Side-chain changes in a minibinder against an Arthrobacter response regulator

The target is a response regulator from Arthrobacter nitrophenolicus, represented here by its CheY-like receiver domain.

Target sequence: MSAEKTAVVIEDDQDIAGLIKGVLGLCGIEAHTTASGEVGVISARQQVPDIVVLDHGLPGLNGLDVLRRIRSFSNMPVLMLTGYPHLADEFMAAGANAVMTKPFRPRSLMEHAQDMLAPHEGGA

The site includes a helix bearing Asp15, Ile16, Leu19, Gly22, Val23 and Leu26, the nearby loop residue Asp13, and the stretch from Lys102 to Arg107. The binder is a helical protein of 66 residues.

Starting binder sequence: PSEEEEKEYREIVEDAIEIIRAMGDVDEEERKKYVRAYAKMRGYDDPDIYEYLEKMAEELLKELKQ

Predicted complex (target, then binder):
Amino acid sequence: MSAEKTAVVIEDDQDIAGLIKGVLGLCGIEAHTTASGEVGVISARQQVPDIVVLDHGLPGLNGLDVLRRIRSFSNMPVLMLTGYPHLADEFMAAGANAVMTKPFRPRSLMEHAQDMLAPHEGGA
Amino acid sequence: PSEEEEKEYREIVEDAIEIIRAMGDVDEEERKKYVRAYAKMRGYDDPDIYEYLEKMAEELLKELKQ
Repeated sequence: MSAEKTAVVIEDDQDIAGLIKGVLGLCGIEAHTTASGEVGVISARQQVPDIVVLDHGLPGLNGLDVLRRIRSFSNMPVLMLTGYPHLADEFMAAGANAVMTKPFRPRSLMEHAQDMLAPHEGGA
Repeated sequence: PSEEEEKEYREIVEDAIEIIRAMGDVDEEERKKYVRAYAKMRGYDDPDIYEYLEKMAEELLKELKQ
């Protein structure tokens, strides 16, 4: 039985998706990326990842729409990425677990991921 | 590039270098990918700018390794 954590990364830019995957890898999180919001919802349902990293700025089905669809079947942790910090309250109200703005520093992503996934077996 | 552009370029490179250094053993293609990712997050969509930033990153990485 594996103790490894997994992620689904929903991001349409290959370079940004690769960056997110690389950073999550530093945290011991195996990431699977997709460029499509619709595929991302399917992946979240099928793979049951420990965390979803979700860009709002997707073409077609945007990140808020994806978040709402995920919440129709799961309370799994979702970290929203946005270029628009004023939308954070809306994302949180829709059920995001945290919101991070772009451009983000690698350390910030690592800290959010670790905080969202950290087991609390005796304190922090 | 203007003085403002050079300042923003340095910020992009410094962000990319942060992840490159944290990973430790990143090949050239992966380093370029991280540089482009940060440039894109700042709104740049120009291969000539990517090439300039990639060179700046390599030079700064050399200096920091010393």

All structures and effects on binding are computed, and none has been measured experimentally. Each variant is built on and compared with the template, meaning the best design so far. Changes always refer to binder residues.

If Asp15Ala+Tyr34Arg+Arg42Leu is engineered into the starting binder, the target is predicted to find it a far looser partner. In the template, binder Asp15 in the first helix forms a salt bridge with target Arg105, while Tyr34 and Arg42 in the second helix lie against target Leu19 and Pro103, respectively. The variant cannot be placed reliably on the target. A charge beside the nonpolar target Leu19 may be costly, but the three effects cannot be separated.

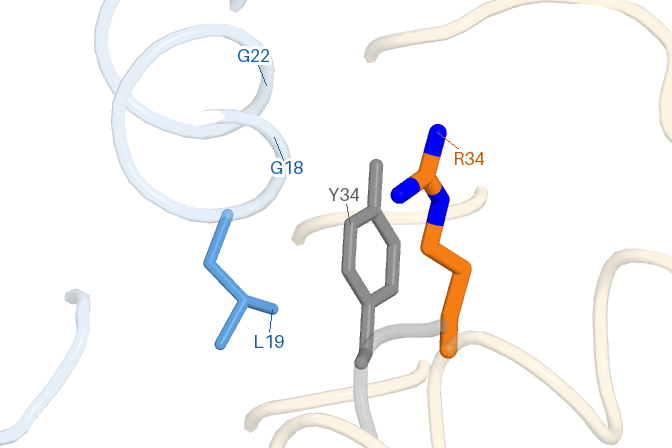
Tyr34Arg near target Gly18, Leu19 and Gly22, with the old side chain gray, the new one orange and target residues blue. Here and below, any dashes link polar atoms that lie close in one sampled model; a bond that most other predictions lack is treated as absent in the text.

Ile19Lys+Ala22Met+Met41Lys appears, in the model, to impair binding severely, and no dependable complex emerges. In the template, binder Ile19 meets target Val23, Leu26 and Pro106, Ala22 grazes target Leu26, and Met41 nestles among target Ile16, Lys102, Pro103 and Phe104. Both lysines would bring charge into largely nonpolar surroundings, a plausible cause of the loss.

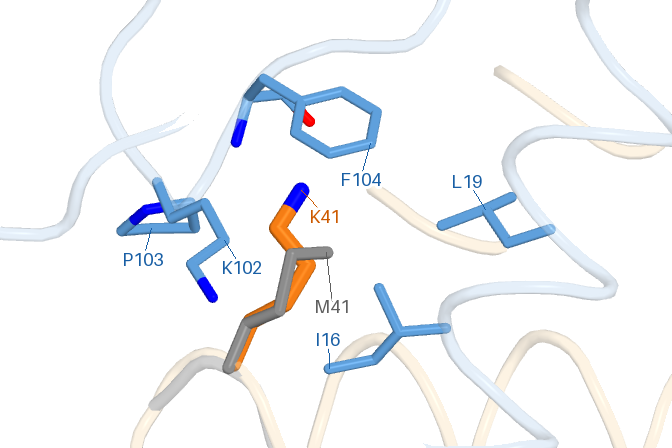
Met41Lys, laid onto the template's pose, with target Ile16, Leu19 and Lys102 to Phe104.

The Lys33Ser change is predicted to help binding. The lysine, in the second helix, only brushes target Asp15, whereas serine forms a hydrogen bond with it. Binder Met23 also gains contact with target Gly22. A short hydroxyl side chain may hold the aspartate at less cost than a long, flexible one. This variant becomes the template.

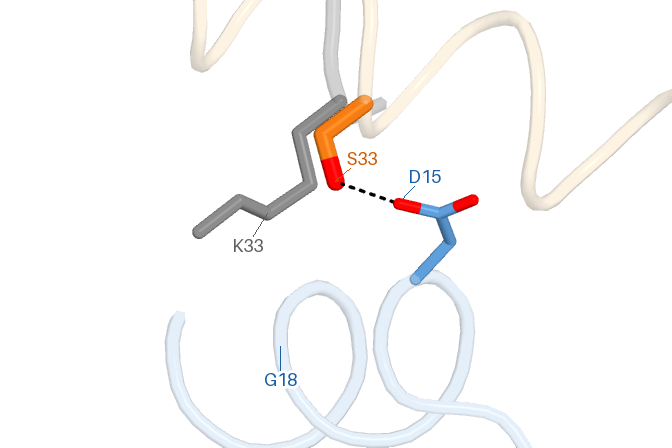
Lys33Ser with target Asp15 and Gly18.

Applied to the new template, Asp15Leu favors predicted binding. Although binder Asp15 pairs with target Arg105 in the starting design, in this template it makes only glancing contact with Arg105 and Pro106. Leucine settles against target Pro103 and Arg105. The proline ring and the arginine's hydrocarbon stem offer nonpolar surface, which probably repays packing better than a loosely held charge. Leu15 is carried forward.

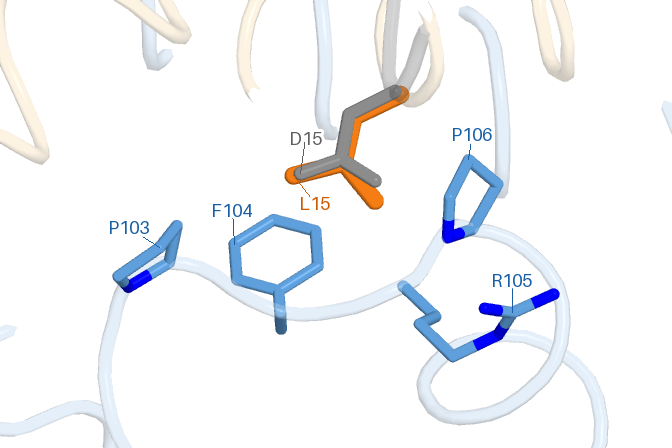
Asp15Leu with target Pro103 to Pro106.

The Met23Ile variant and the template are expected to bind about equally. At this position in the first helix, either side chain rests on target Gly22 and Leu26, so one hydrophobic residue seems to substitute for the other. The template keeps Met23.

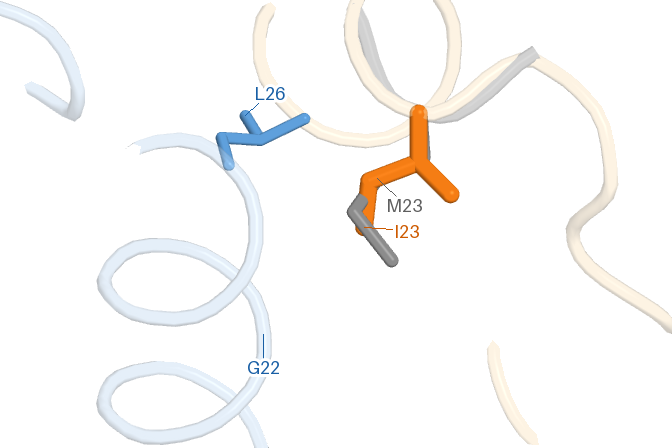
Met23Ile with target Gly22 and Leu26.

With Arg42Ala engineered into the binder, the target is predicted to find it an essentially unchanged partner. Alanine gives up the arginine's contact with target Pro103 and makes no lasting one of its own, suggesting that the arginine contributes little. The change is not kept.

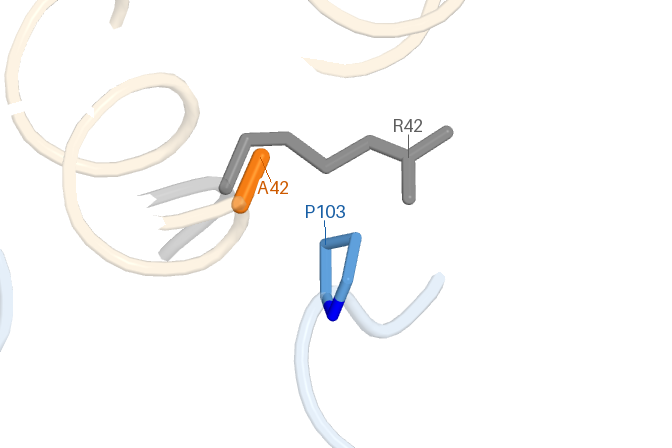
Arg42Ala with target Pro103.

Met23Ala+Arg42Tyr+Tyr50His appears to improve modeled binding. Ala23 retains only a light touch on target Leu26, where methionine covered both Gly22 and Leu26. Tyr42 takes over the contact with target Pro103, and position 50, in the third helix, has no stable target contact as either residue. Aromatic rings often stack well on proline, but no single change can be credited with the gain. All three enter the template.

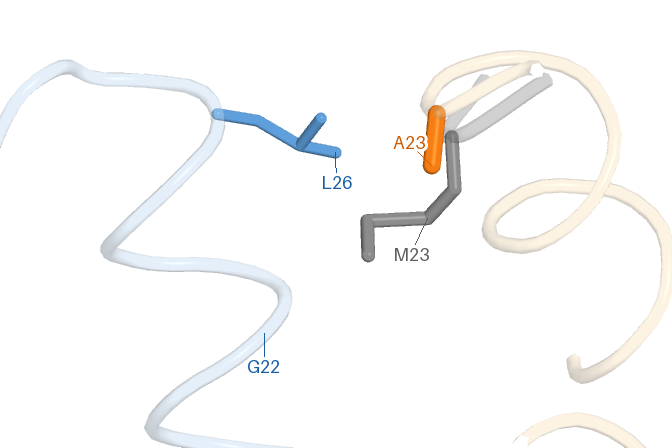
Met23Ala with target Gly22 and Leu26.

The Ala22Met change is computed to be roughly neutral for binding. Alanine scarcely reaches target Leu26, whereas methionine extends across target Leu26, Pro106 and Met110, and binder Met41 picks up target Leu19. The added contacts bring no evident benefit, so Ala22 stays. The result also points toward the lysines as the likelier problem in Ile19Lys+Ala22Met+Met41Lys, although that variant had a different template.

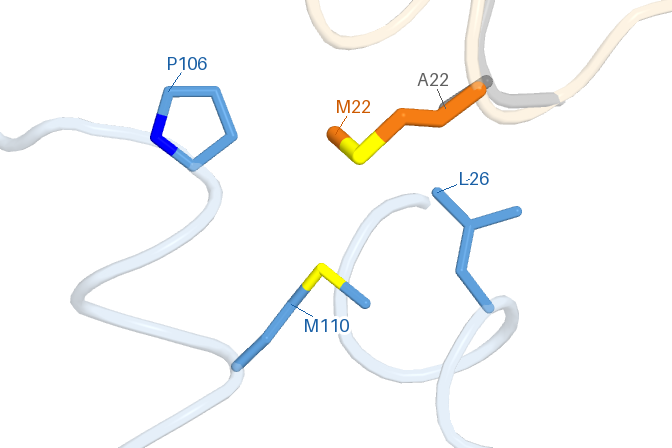
Ala22Met with target Leu26, Pro106 and Met110.

Applied to the template, Ile19Leu is about neutral for predicted binding. Both isomers fit against target Leu19, Val23 and Pro106, and binder Met41 again gains contact with target Leu19. This nonpolar patch seems to accept either branching pattern. Isoleucine is retained.

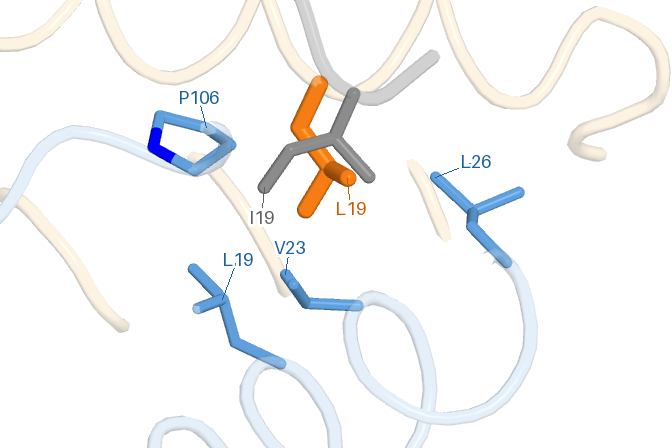
Ile19Leu with target Leu19, Val23, Leu26 and Pro106.

Set against the template, the Glu18His+Tyr38Phe+Tyr42Ile variant is predicted to bind far more weakly, and its position on the target is uncertain. In the template, binder Glu18 leans on target Pro106 and Tyr42 on target Pro103. Binder Tyr38 contacts target Leu19 and Pro106 and forms a hydrogen bond to the backbone of target Phe104. Phenylalanine lacks the hydroxyl for that bond, which may matter, though the other two changes could share responsibility.

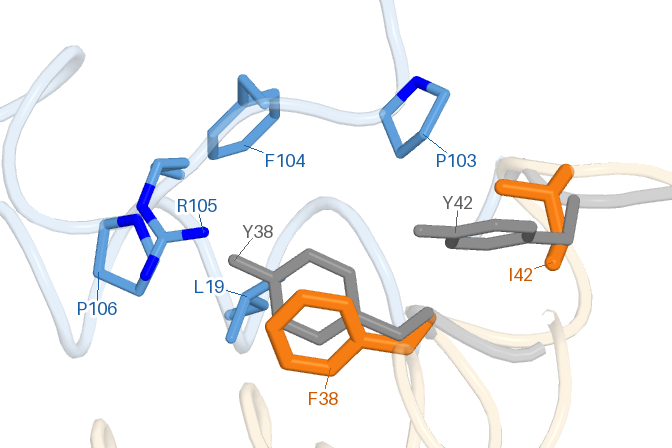
Tyr38Phe and Tyr42Ile, laid onto the template's pose, with target Leu19 and Pro103 to Pro106.

If the binder carries Tyr38Asp+Lys40Asn+Tyr42Trp, the target is expected to find it a much looser partner. Asp38 still touches target Leu19 but loses Pro106 and the bond to Phe104. Asn40 forfeits the lysine's salt bridges to target Asp13 and Asp15. The binder shifts, with Trp42 lying on target Arg105 and Pro106 instead of Pro103.

In that arrangement, binder Glu11 pairs with target Arg105, and binder Leu15 moves from Arg105 to target Pro106 and Arg107. Binder Glu18 leaves target Pro106, and binder Ile19 leaves target Leu19. The new contacts evidently fail to compensate, perhaps because two polar anchors are removed together.

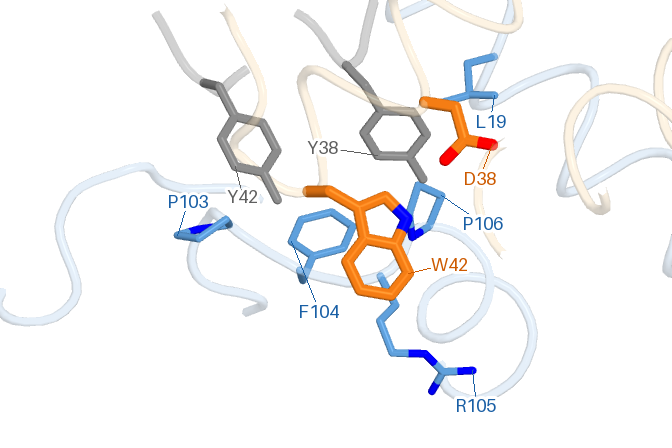
Tyr38Asp and Tyr42Trp with target Leu19 and Pro103 to Pro106.

Ala22Leu appears to have little effect on computed binding. Leucine reaches target Arg107 in place of alanine's faint contact with target Leu26. As with methionine, extra bulk is accommodated without reward, consistent with a position at the rim of the interface. The template is unchanged.

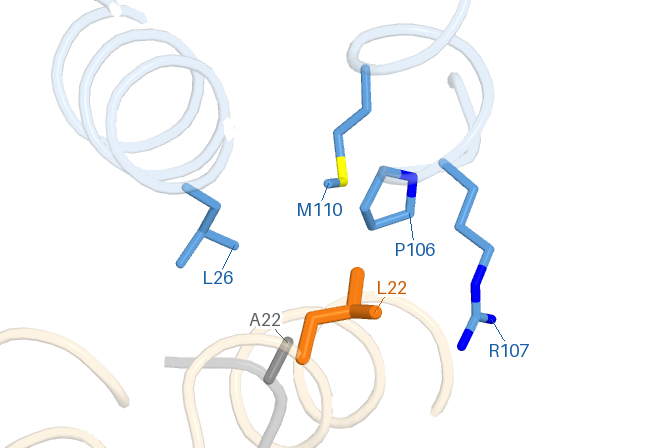
Ala22Leu with target Leu26, Pro106, Arg107 and Met110.

The Glu30Thr change is predicted to be about neutral for binding. Neither residue at this position in the second helix engages the target consistently, which probably explains why losing the charge matters little. Glu30 remains.

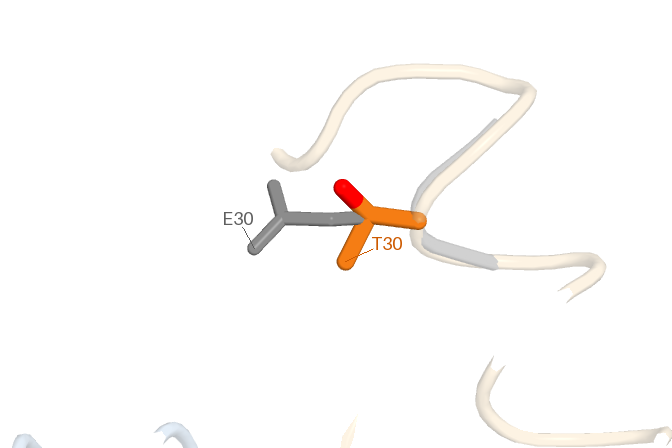
Glu30Thr, with no target residue close enough to be drawn.

Applied to the template, Lys7Arg leaves modeled binding much the same. It preserves a positive charge early in the first helix, where neither side chain holds a target contact, and it is not adopted.

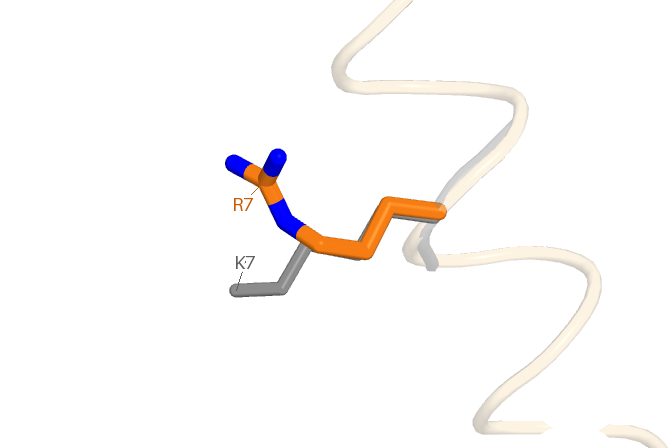
Lys7Arg, with no target residue near enough to show.

Compared with the template, the Glu18Pro+Arg36Phe+Lys40Arg variant is expected to bind far more weakly. Pro18 loses the glutamate's contact with target Pro106, and proline, lacking a backbone amide hydrogen, may distort the first helix. Phe36 still lies against target Asp15 but cannot reproduce the arginine's salt bridge. Arg40 preserves the lysine's salt bridges to target Asp13 and Asp15, making the other two changes the likelier causes, though neither is tested alone.

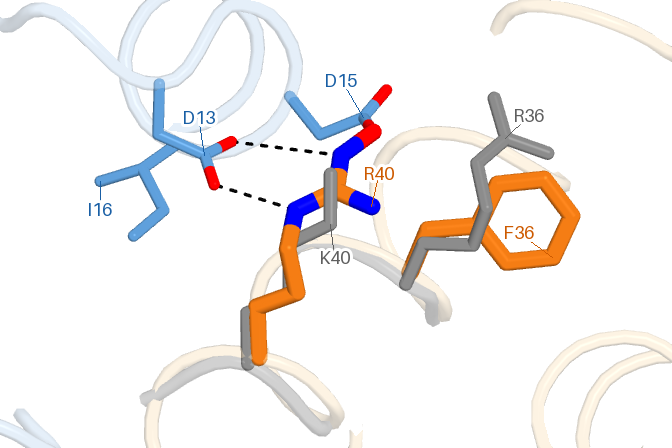
Lys40Arg and Arg36Phe with target Asp13, Asp15 and Ile16.

If Glu4Arg is introduced, the target is predicted to find the binder much the same partner. The charge reverses near the start of the first helix, but neither residue has a persistent target contact through which to act. The template keeps Glu4.

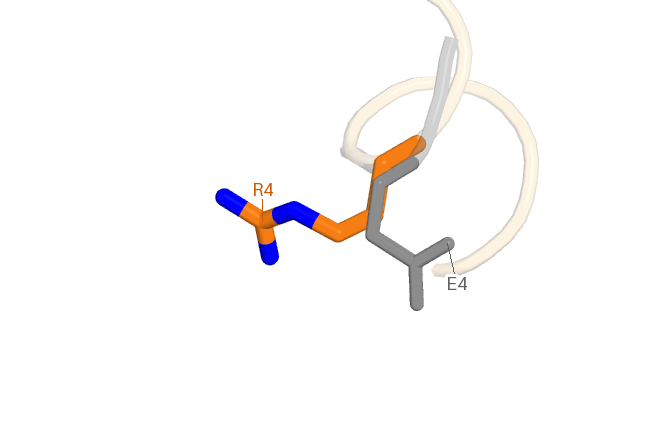
Glu4Arg, with no target residue close enough to be drawn.

Ala22Glu appears to make little difference to predicted binding and is not carried forward. Glutamate lies more fully against target Leu26 than alanine does. Tolerance of a charge, as well as methionine and leucine, suggests that position 22 remains partly exposed to solvent.

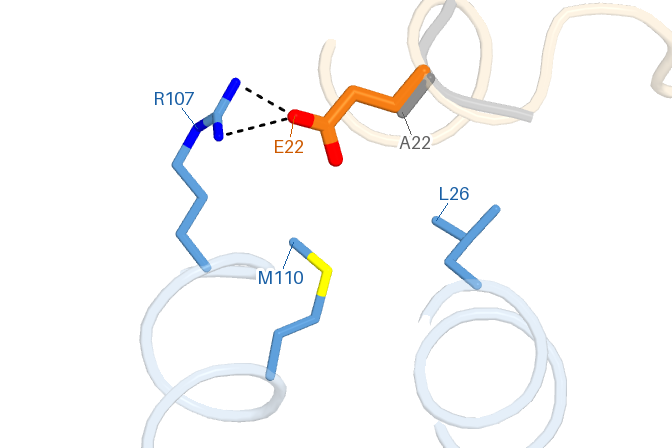
Ala22Glu with target Leu26, Arg107 and Met110.

The Tyr38Leu change is predicted to hurt binding. Leucine keeps the contact with target Leu19 but loses both target Pro106 and the hydrogen bond to the Phe104 backbone. Binder Glu18 also leaves target Pro106, and new contacts of binder Leu15 with Pro106 and binder Ala22 with target Leu26 do not make up the deficit. Because this change stands alone, it implies that hydrophobicity is insufficient here and that tyrosine's ring, hydroxyl or both are needed. Tyr38 stays.

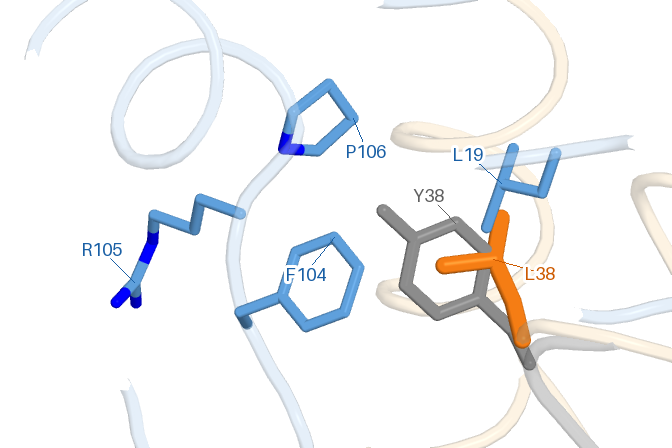
Tyr38Leu with target Leu19 and Phe104 to Pro106.

The best design overall carries Asp15Leu+Met23Ala+Lys33Ser+Arg42Tyr+Tyr50His. It is predicted to bind far better than the starting design, and its interface is modeled with confidence.

Final binder sequence: PSEEEEKEYREIVELAIEIIRAAGDVDEEERKSYVRAYAKMYGYDDPDIHEYLEKMAEELLKELKQ

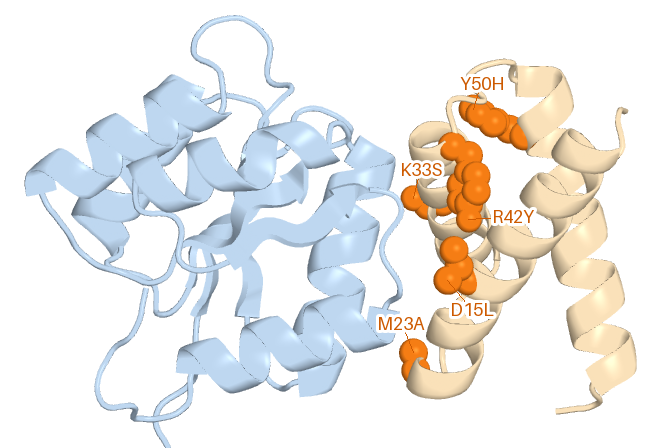
The whole final complex, with the target pale blue, the binder pale orange and side chains that differ from the start as orange spheres.

The predictions favor a binder that covers the target's nonpolar center and meets its polar groups precisely. Binder Ile19 (or leucine), Tyr34, Ala37 and Tyr38 gather around target Leu19, while Met41 lies between target Ile16 and the Lys102 to Phe104 segment. Position 38 prefers tyrosine, which also bonds to the target backbone. Along the same stretch of the target, binder position 15 favors leucine over aspartate against Arg105, Glu18 rests on Pro106, and Tyr42 covers Pro103, although the separate value of these last two is unresolved. The acidic edge formed by target Asp13 and Asp15 is served by a short hydrogen-bond donor at binder position 33 and positive side chains at 36 and 40.

Binder positions 4, 7, 22, 23 and 30 tolerate the substitutions tried, and extra contact at 22 brings no predicted gain. The predictions argue most directly against replacing Tyr38. On the weaker evidence of combined changes, they also discourage charges at binder positions 19, 34 and 41, proline within the first helix, and loss of the positive charges facing the target's aspartates.